# Minibinder designs against Vibrio cholerae UPF0502 protein VCM66_A0698

The target was UPF0502 protein VCM66_A0698 from Vibrio cholerae serotype O1.

Target sequence: MNIQLSPLEARVIGCLIEKEVTTPDHYPLTLNSLTTACNQKSNREPVLNLSEAEVQDTVEGLIARRLVSDESSFNSRTSKYQHRFCNTEFGDLKLNQQELGLICCLLLRGAQTPGELRTRTNRLCTFTDVKETEAVLERLANRDSGALVVKLPREPGKRESRYHHLFCGEVDMAAFATSSDNEANASSQYAELEQEVAALREEVAELRALIEQHLS

Starting binder sequence: DVRRAIRKTLEDMEYYIENYGPKSPEELYIFMAELFKKALKNLEKYFNKNEEKKEEALSFLTNYIDLLEEILSAKNVEEAIKKVKKFIKEEKKQ

In silico complex, binder last:
Amino acid sequence: MNIQLSPLEARVIGCLIEKEVTTPDHYPLTLNSLTTACNQKSNREPVLNLSEAEVQDTVEGLIARRLVSDESSFNSRTSKYQHRFCNTEFGDLKLNQQELGLICCLLLRGAQTPGELRTRTNRLCTFTDVKETEAVLERLANRDSGALVVKLPREPGKRESRYHHLFCGEVDMAAFATSSDNEANASSQYAELEQEVAALREEVAELRALIEQHLS
Amino acid sequence: DVRRAIRKTLEDMEYYIENYGPKSPEELYIFMAELFKKALKNLEKYFNKNEEKKEEALSFLTNYIDLLEEILSAKNVEEAIKKVKKFIKEEKKQ
């Protein structure tokens, strides 16, 4: 594995890849646009609230590592940033469109199933079905030049295993295996979802009461 | 203004539906309930404004609460998503 990113570096790189593909007329990005992209409520997990200063510090580190370039024009004093993460003329990391879409989505959202990835990459690339999506993920996991993703142990109650990118370092497979090896864990995950729903319903009920007080 | 804040919330709903694949009404509910809390925070400044803006904000939030209950009562996620899409269309008409 030749590229190691911090979590914030992964977010920045993922955003630059996304915008290059989805909105090329507005790429490269200014610091303000990049910060907005990092903080988007959609297509991001987790949703962040980074300052421009935090993004600038991250970008400066990536420039020093030649993973981002500052593409200022001589007619503008505003820096614009583009990634140098992959598909550069002399770089070793070459990704086709399907592979790029998967890596981008994994950088922005973390571990996901092939079904989730197929749906969530629709703006970046095209997969005929979930089987094709999983085949591309397996190719990325089994590259001769080094894996870029890893298949995680299947979670109880799930039909598909999740995949995670390896650009932020090794994944703790034992933690995932322990979670997926037990029927009690499957029941516990469902119970946790039900508890979260119940807690939110209570909060909403309290907020409803407040709203009703204002309606009178 | 209050209409812009409401429109932003509706856009966030649309983005989630178009870009996420919730597997169950419960997953959809969790996202929509969290978004409701953010919408309430963004709209509460209008509770002390003139009566038109106050009524518009409170009406939207009340309709949103009703949507949250409808999501949990849906038979499956596809029906829950249809309810959210209907809500978005109705609220865009104003």

All structures and binding outcomes described here were predicted by computation, and none was measured in an experiment.

1. E34F replaced Glu34 in binder helix 2, which only grazed target Leu200. Predicted binding was weaker, and the starting sequence remained the working design. The new complex could not be modelled reliably, so it was unclear why an aromatic ring beside that leucine did not help.

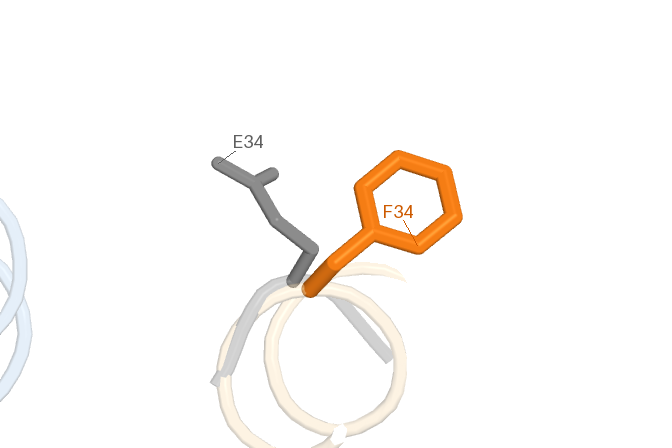
E34F, with the old binder overlaid on the new pose, the old side chain gray and the new one orange; target residues, otherwise blue, are too distant to appear. These views use one predicted model apiece and draw its polar contacts as dashes; the description keeps to bonds found in a majority of the models.

2. K54L put leucine in binder helix 3, where Lys54 hydrogen-bonded to the backbone of target His214. The design ranked worse and was set aside. It had no dependable placement on the target. Leucine's side chain cannot donate a hydrogen bond, which may have mattered in the starting interface.

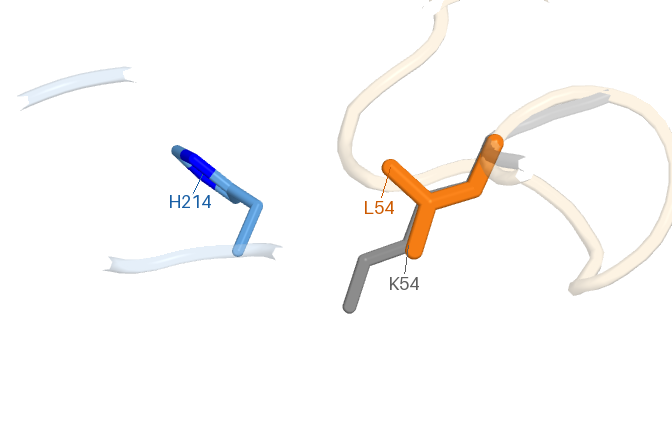
K54L and target His214, with the old binder overlaid on the new pose.

3. I30L changed Ile30 in binder helix 2, which lay against target Leu193, Glu196, Val197 and Leu200. Computed binding went down, so isoleucine stayed. The model was too uncertain to show the leucine's contacts. As the two residues are equal in size, the site may favor a side chain that branches close to the backbone.

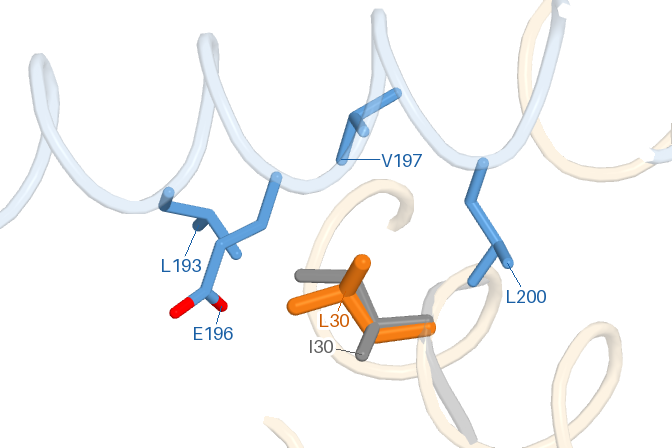
I30L with target Leu193, Glu196, Val197 and Leu200, the old binder overlaid on the new pose.

4. D12W replaced Asp12 in binder helix 1, which had no consistent contact with the target. The design ranked about the same and was not carried forward. No reliable pose emerged, leaving no evidence that the large tryptophan ring had found a useful partner.

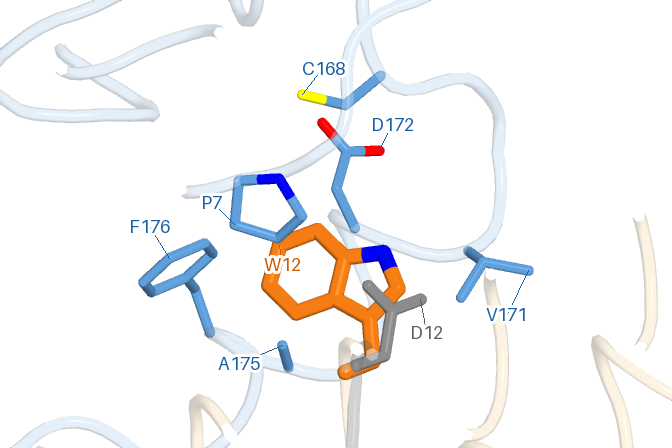
D12W with target Pro7, Cys168, Val171, Asp172, Ala175 and Phe176, the old binder overlaid on the new pose.

5. K37S shortened Lys37 in binder helix 2, which formed a salt bridge with target Glu203 and rested against Leu207. This design scored below the working design and was dropped. Its pose was uncertain, but serine has neither lysine's charge nor its long hydrocarbon stem, so both interactions were probably lost.

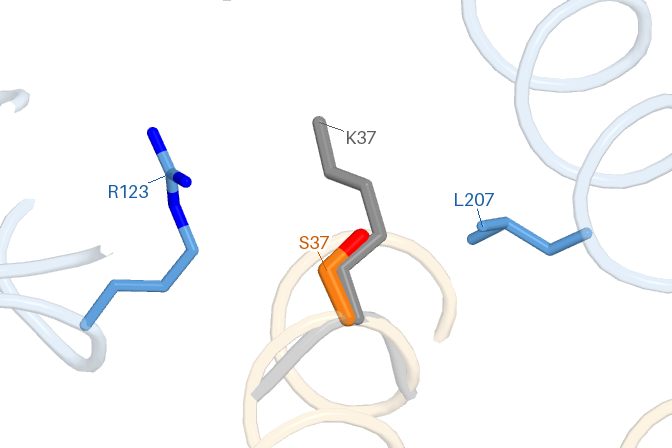
K37S with target Arg123 and Leu207, the old binder overlaid on the new pose.

6. E26A/I65S changed Glu26 in binder helix 2, which touched target Leu193 and Val197, and Ile65 in binder helix 3, which touched target Val204 and Arg208. Predicted binding was stronger, and this became the working design. Ala26 still met target Leu193, and Ser65 hydrogen-bonded to target Arg208. The binder shifted, bringing its Phe36 against target Val204 and its Leu58 against target Ile211. Smaller side chains may have let the helices settle together, though neither substitution was tested alone.

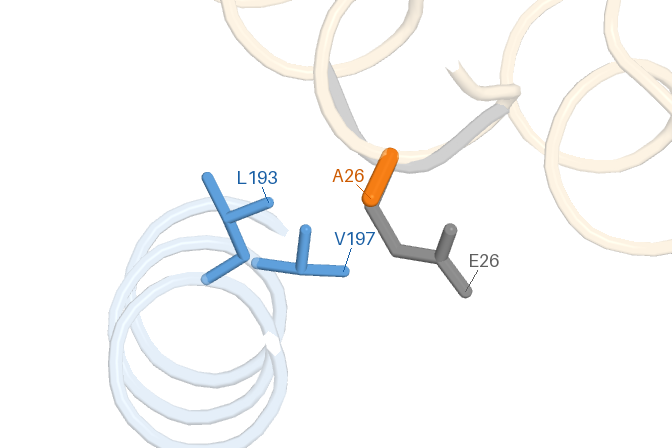
E26A with target Leu193 and Val197, the old binder overlaid on the new pose.

7. K23E reversed the charge of Lys23, a binder loop residue with no lasting target contact. Computed binding went up, and the substitution was kept. Glu23 formed a salt bridge with target Arg109, lay against target Asn43 and hydrogen-bonded to its backbone. The pose moved and binder helix 1 gained contacts: Tyr15 met target His26, and the backbones of Glu18 and Asn19 bonded to target Arg123 and Lys19, respectively. An acid facing the arginine probably helped anchor the binder on this second, polar patch.

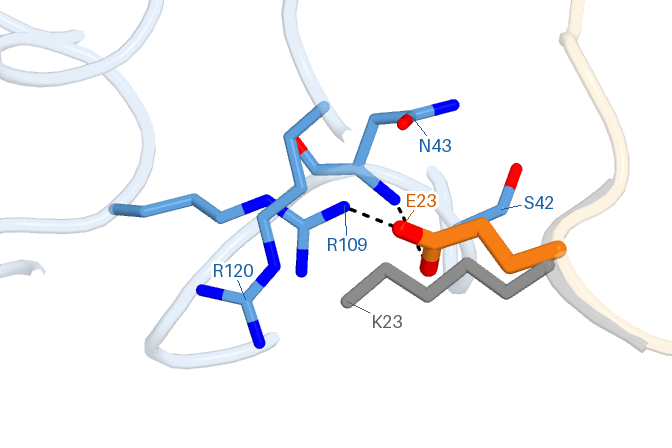
K23E with target Ser42, Asn43, Arg109 and Arg120, the old binder overlaid on the new pose.

8. K54T replaced binder Lys54, which at this stage both touched target His214 and bonded to its backbone. Predicted binding was essentially unchanged, and lysine was retained. Thr54 made no regular target contact, and binder Tyr15 and Asn19 lost contacts with target His26 and Lys19. The lysine's bond thus looked dispensable here. The contrast with K54L could reflect either threonine's polarity or the broader interface now present.

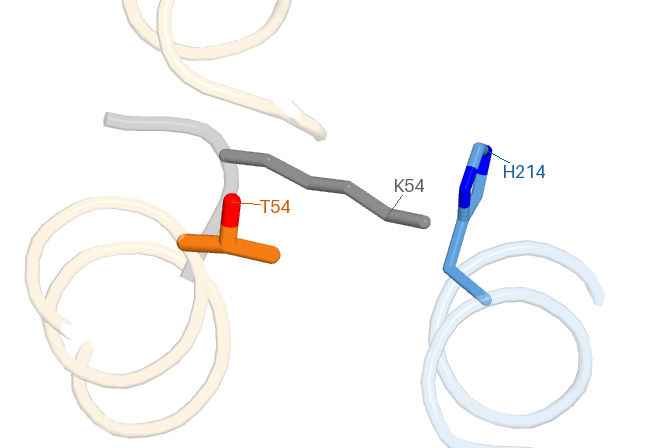
K54T beside target His214.

9. E23Q/K37L removed the charges from binder Glu23, which contacted target Arg109 and Asn43, and binder Lys37, which contacted target Glu203 and Leu207. The design ranked far worse and was discarded. It could not be placed on the target with confidence. Neither glutamine nor leucine can form a salt bridge, a likely cause, although the share of each substitution could not be separated.

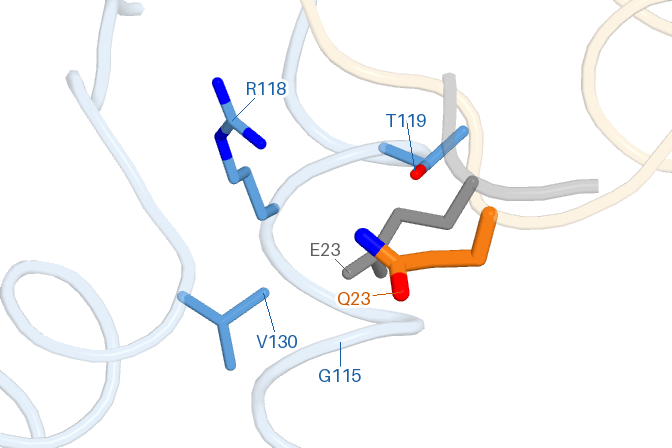
E23Q with target Gly115, Arg118, Thr119 and Val130, the old binder overlaid on the new pose.

10. T62L replaced Thr62 in binder helix 3, which only brushed target Arg208, Ile211 and Leu215. The result scored above the working design and took its place. Leu62 nestled against target Arg208 and Ile211, and binder Ser65 also closed on that arginine. Binder Tyr20 and Glu23 gained hydrogen bonds to target Gln40 and Ser42, while binder Glu27 left target Leu193. The longer, nonpolar leucine probably filled space that threonine had left beside the isoleucine and the arginine's stem.

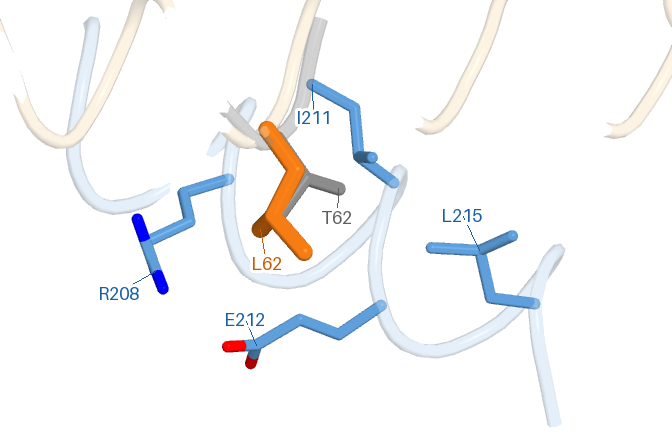
T62L with target Arg208, Ile211, Glu212 and Leu215.

11. D66W placed tryptophan in binder helix 3, where Asp66 had a salt bridge with target Arg208. Computed binding stayed about level, so the working design was left as it was. Trp66 lay against the same arginine, and binder Leu62 reached target Glu212 and Leu215, but hydrogen bonds to target Ser42 were lost. Added packing may have roughly offset the missing polar interactions.

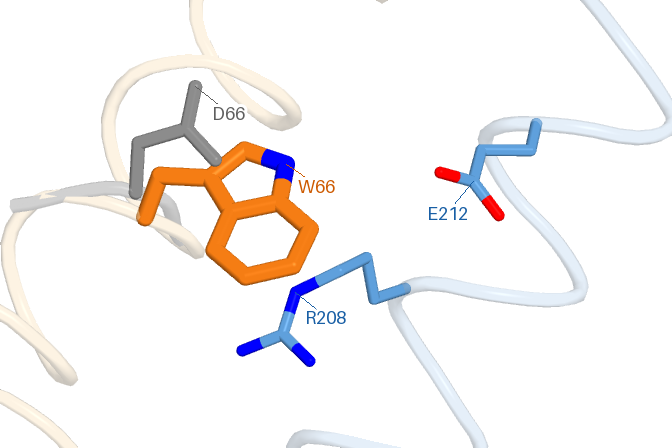
D66W with target Arg208 and Glu212.

12. I30V trimmed binder Ile30, still seated among target Leu193, Glu196, Val197 and Leu200. The design was expected to bind about equally well and was not adopted. Val30 kept all of these neighbors except Val197. Valine shares isoleucine's branching at the beta carbon and leucine does not, so shape may matter more here than a small loss of volume.

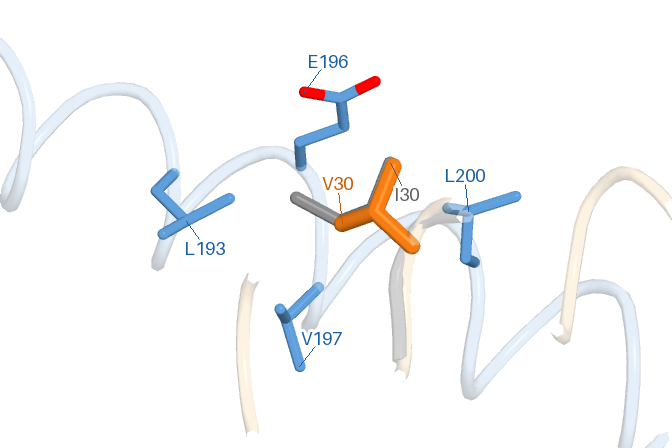
I30V among target Leu193, Glu196, Val197 and Leu200.

13. L40F/E56K changed Leu40 in binder helix 2, which touched target Leu207 and Ile211, and Glu56 in binder helix 3, which had no stable target contact. The ranking hardly moved, and neither substitution was kept. Phe40 held the old contacts and added target Leu210, while Lys56 stayed unengaged. Binder Tyr20 lost some contacts with target Gln40 and Ser42 and gained a different bond to Ser42. The hydrophobic surface seemed to have room for a ring, with no net benefit in this pairing.

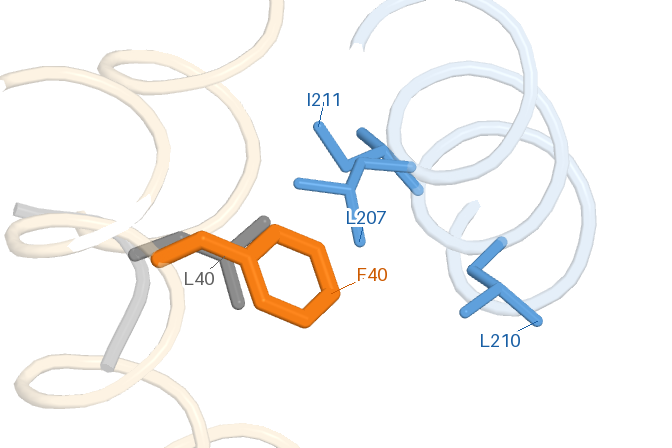
L40F with target Leu207, Leu210 and Ile211.

14. A33Y/K37A altered binder helix 2 at Ala33, which touched target Leu200, and Lys37, the partner of target Glu203 and Leu207. Predicted binding was much weaker, and the pair was rejected. Tyr33 lay against target Leu200 and Val204 and hydrogen-bonded to Glu203, whereas Ala37 had no persistent contact. A neutral hydrogen bond may have been a poor replacement for the salt bridge, consistent with K37S, but a cost from tyrosine's bulk could not be excluded.

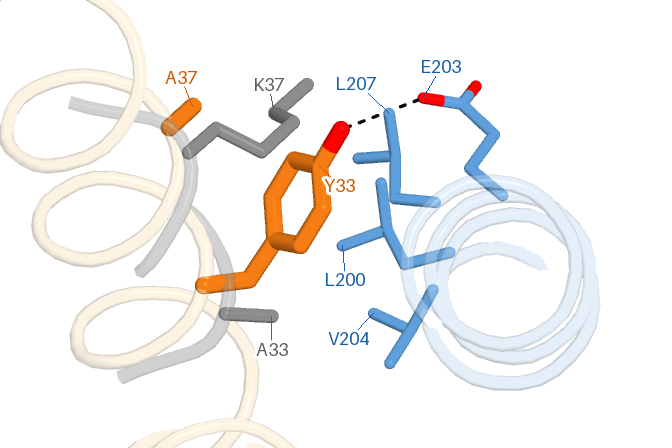
A33Y/K37A with target Leu200, Glu203, Val204 and Leu207.

15. E69D shortened Glu69 in binder helix 3, which formed a salt bridge with target Arg201. The design scored below the working design, so glutamate stayed. Asp69 had no consistent contact with the target. Its charge was the same, but with one less methylene group it probably could not reach the arginine.

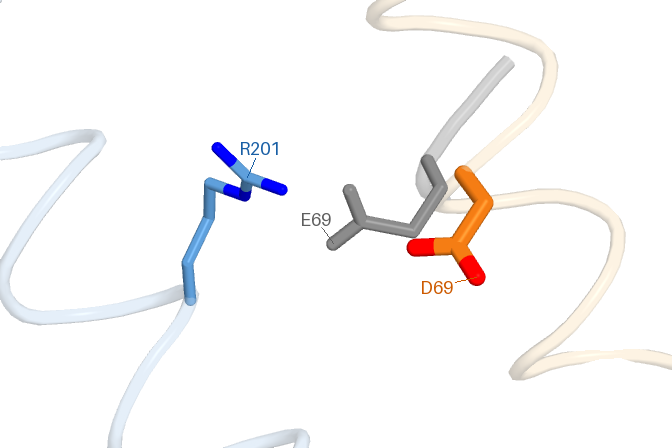
E69D beside target Arg201.

16. E18Y replaced Glu18 in binder helix 1, whose backbone hydrogen-bonded to target Arg123. The design was expected to be a weaker binder and was not kept. Tyr18 preserved that bond, while binder Tyr20 and Glu27 rearranged their contacts around target Ser42. These changes did not clearly explain the result, though losing a negative charge near a basic part of the target may have contributed.

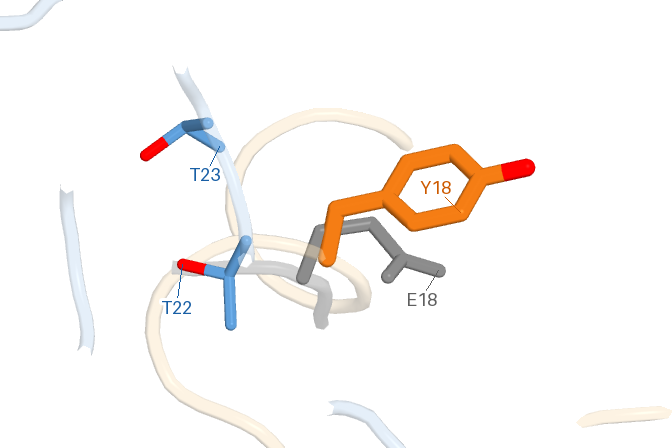
E18Y with target Thr22 and Thr23.

17. N19Q lengthened Asn19 in binder helix 1. Its side chain touched and hydrogen-bonded to target Lys19 and Thr23, and its backbone bonded to target Lys19 and Arg123. Computed binding went down, and asparagine was retained. Gln19 kept these contacts apart from the side-chain bond to target Lys19, and neighboring binder Tyr20 lost its bond to target Gln40. The longer side chain probably carried the amide out of position.

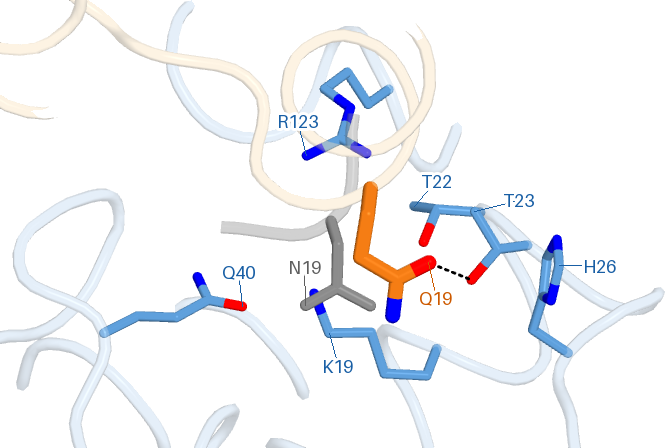
N19Q with target Lys19, Thr22, Thr23, His26, Gln40 and Arg123.

18. L58I changed Leu58 in binder helix 3, which sat against target Ile211, His214 and Leu215. The design scored about level with the working design and did not replace it. Ile58 touched the same residues, with small gains and losses elsewhere. This site appeared to accept either branching pattern in a nonpolar side chain of this size.

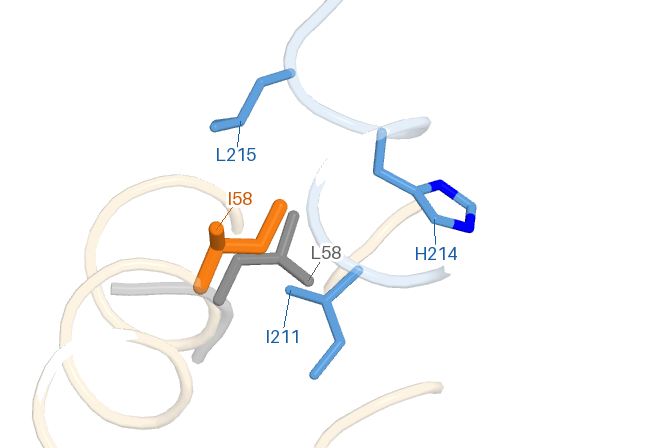
L58I with target Ile211, His214 and Leu215.

19. N19D put an acid in place of binder Asn19, whose amide bonded to target Lys19 and Thr23. The design ranked worse and was not carried forward. Asp19 kept the backbone bonds and the bond to target Thr23, and formed a salt bridge with target Lys19, so the contacts offered no obvious explanation. Stripping water from a charged group may have cost more than the salt bridge returned.

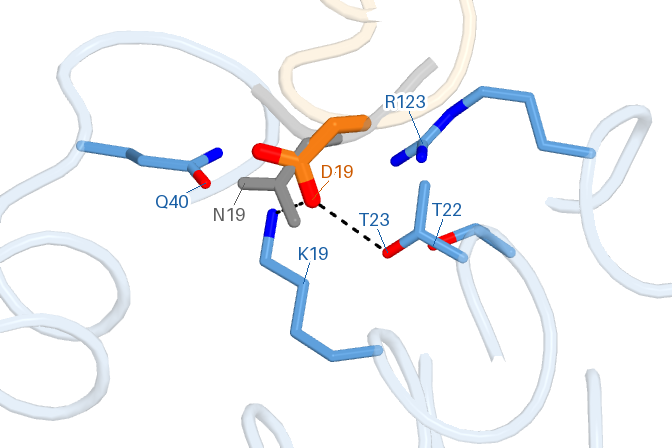
N19D with target Lys19, Thr22, Thr23, Gln40 and Arg123.

The best design overall was design 10, which carried K23E/E26A/T62L/I65S. It ranked far better than the starting sequence, and its interface was predicted with moderate confidence.

Final binder sequence: DVRRAIRKTLEDMEYYIENYGPESPAELYIFMAELFKKALKNLEKYFNKNEEKKEEALSFLLNYSDLLEEILSAKNVEEAIKKVKKFIKEEKKQ

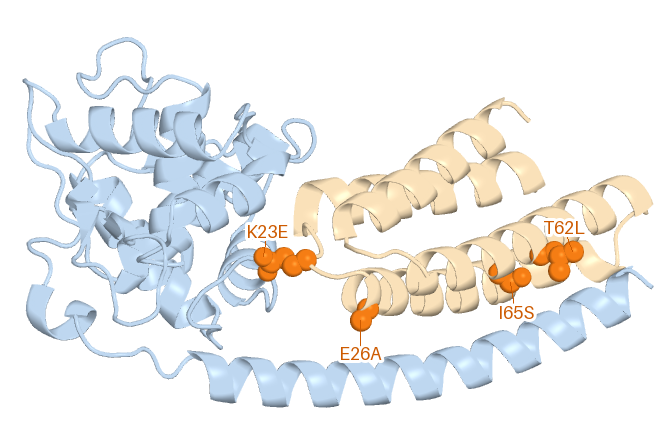
The whole final complex, with the target pale blue, the binder pale orange and the side chains that differ from the start as orange spheres.

The predictions favored a binder that covered two parts of this target. Along the target helix from Leu193 to Leu215, the binder presented a largely hydrophobic face made of Tyr29, Ile30, Ala33, Phe36, Leu40, Phe47, Leu58, Leu61, Leu62, Leu68 and Leu72. Leucine was preferred to threonine at position 62, and position 30 suited a beta-branched residue, either isoleucine or valine. Small residues at 26 and 65 were favored as a pair, while position 58 accepted leucine or isoleucine.

Beside that face, the predictions favored long charged side chains, with binder Lys37 reaching target Glu203 and binder Glu69 reaching target Arg201. The salt bridge from binder Asp66 could be traded for tryptophan packing with little effect. On the polar patch around target Lys19, Thr23, Gln40 to Asn43, Arg109 and Arg123, the preferred binder residues were glutamate at 23 and 18 and the short, neutral asparagine at 19. Binder Tyr15, Tyr20 and Gly21 also made contact there but were not varied.

The changes to avoid, on these predictions, were removing the binder's lysine at 37, shortening its acid at 69, and lengthening its amide at 19 or turning it into an acid. Leucine at 30 or 54, phenylalanine at 34 and tyrosine at 18 were also disfavored where tried. No design that introduced an aromatic side chain improved predicted binding, even when the ring made new contacts.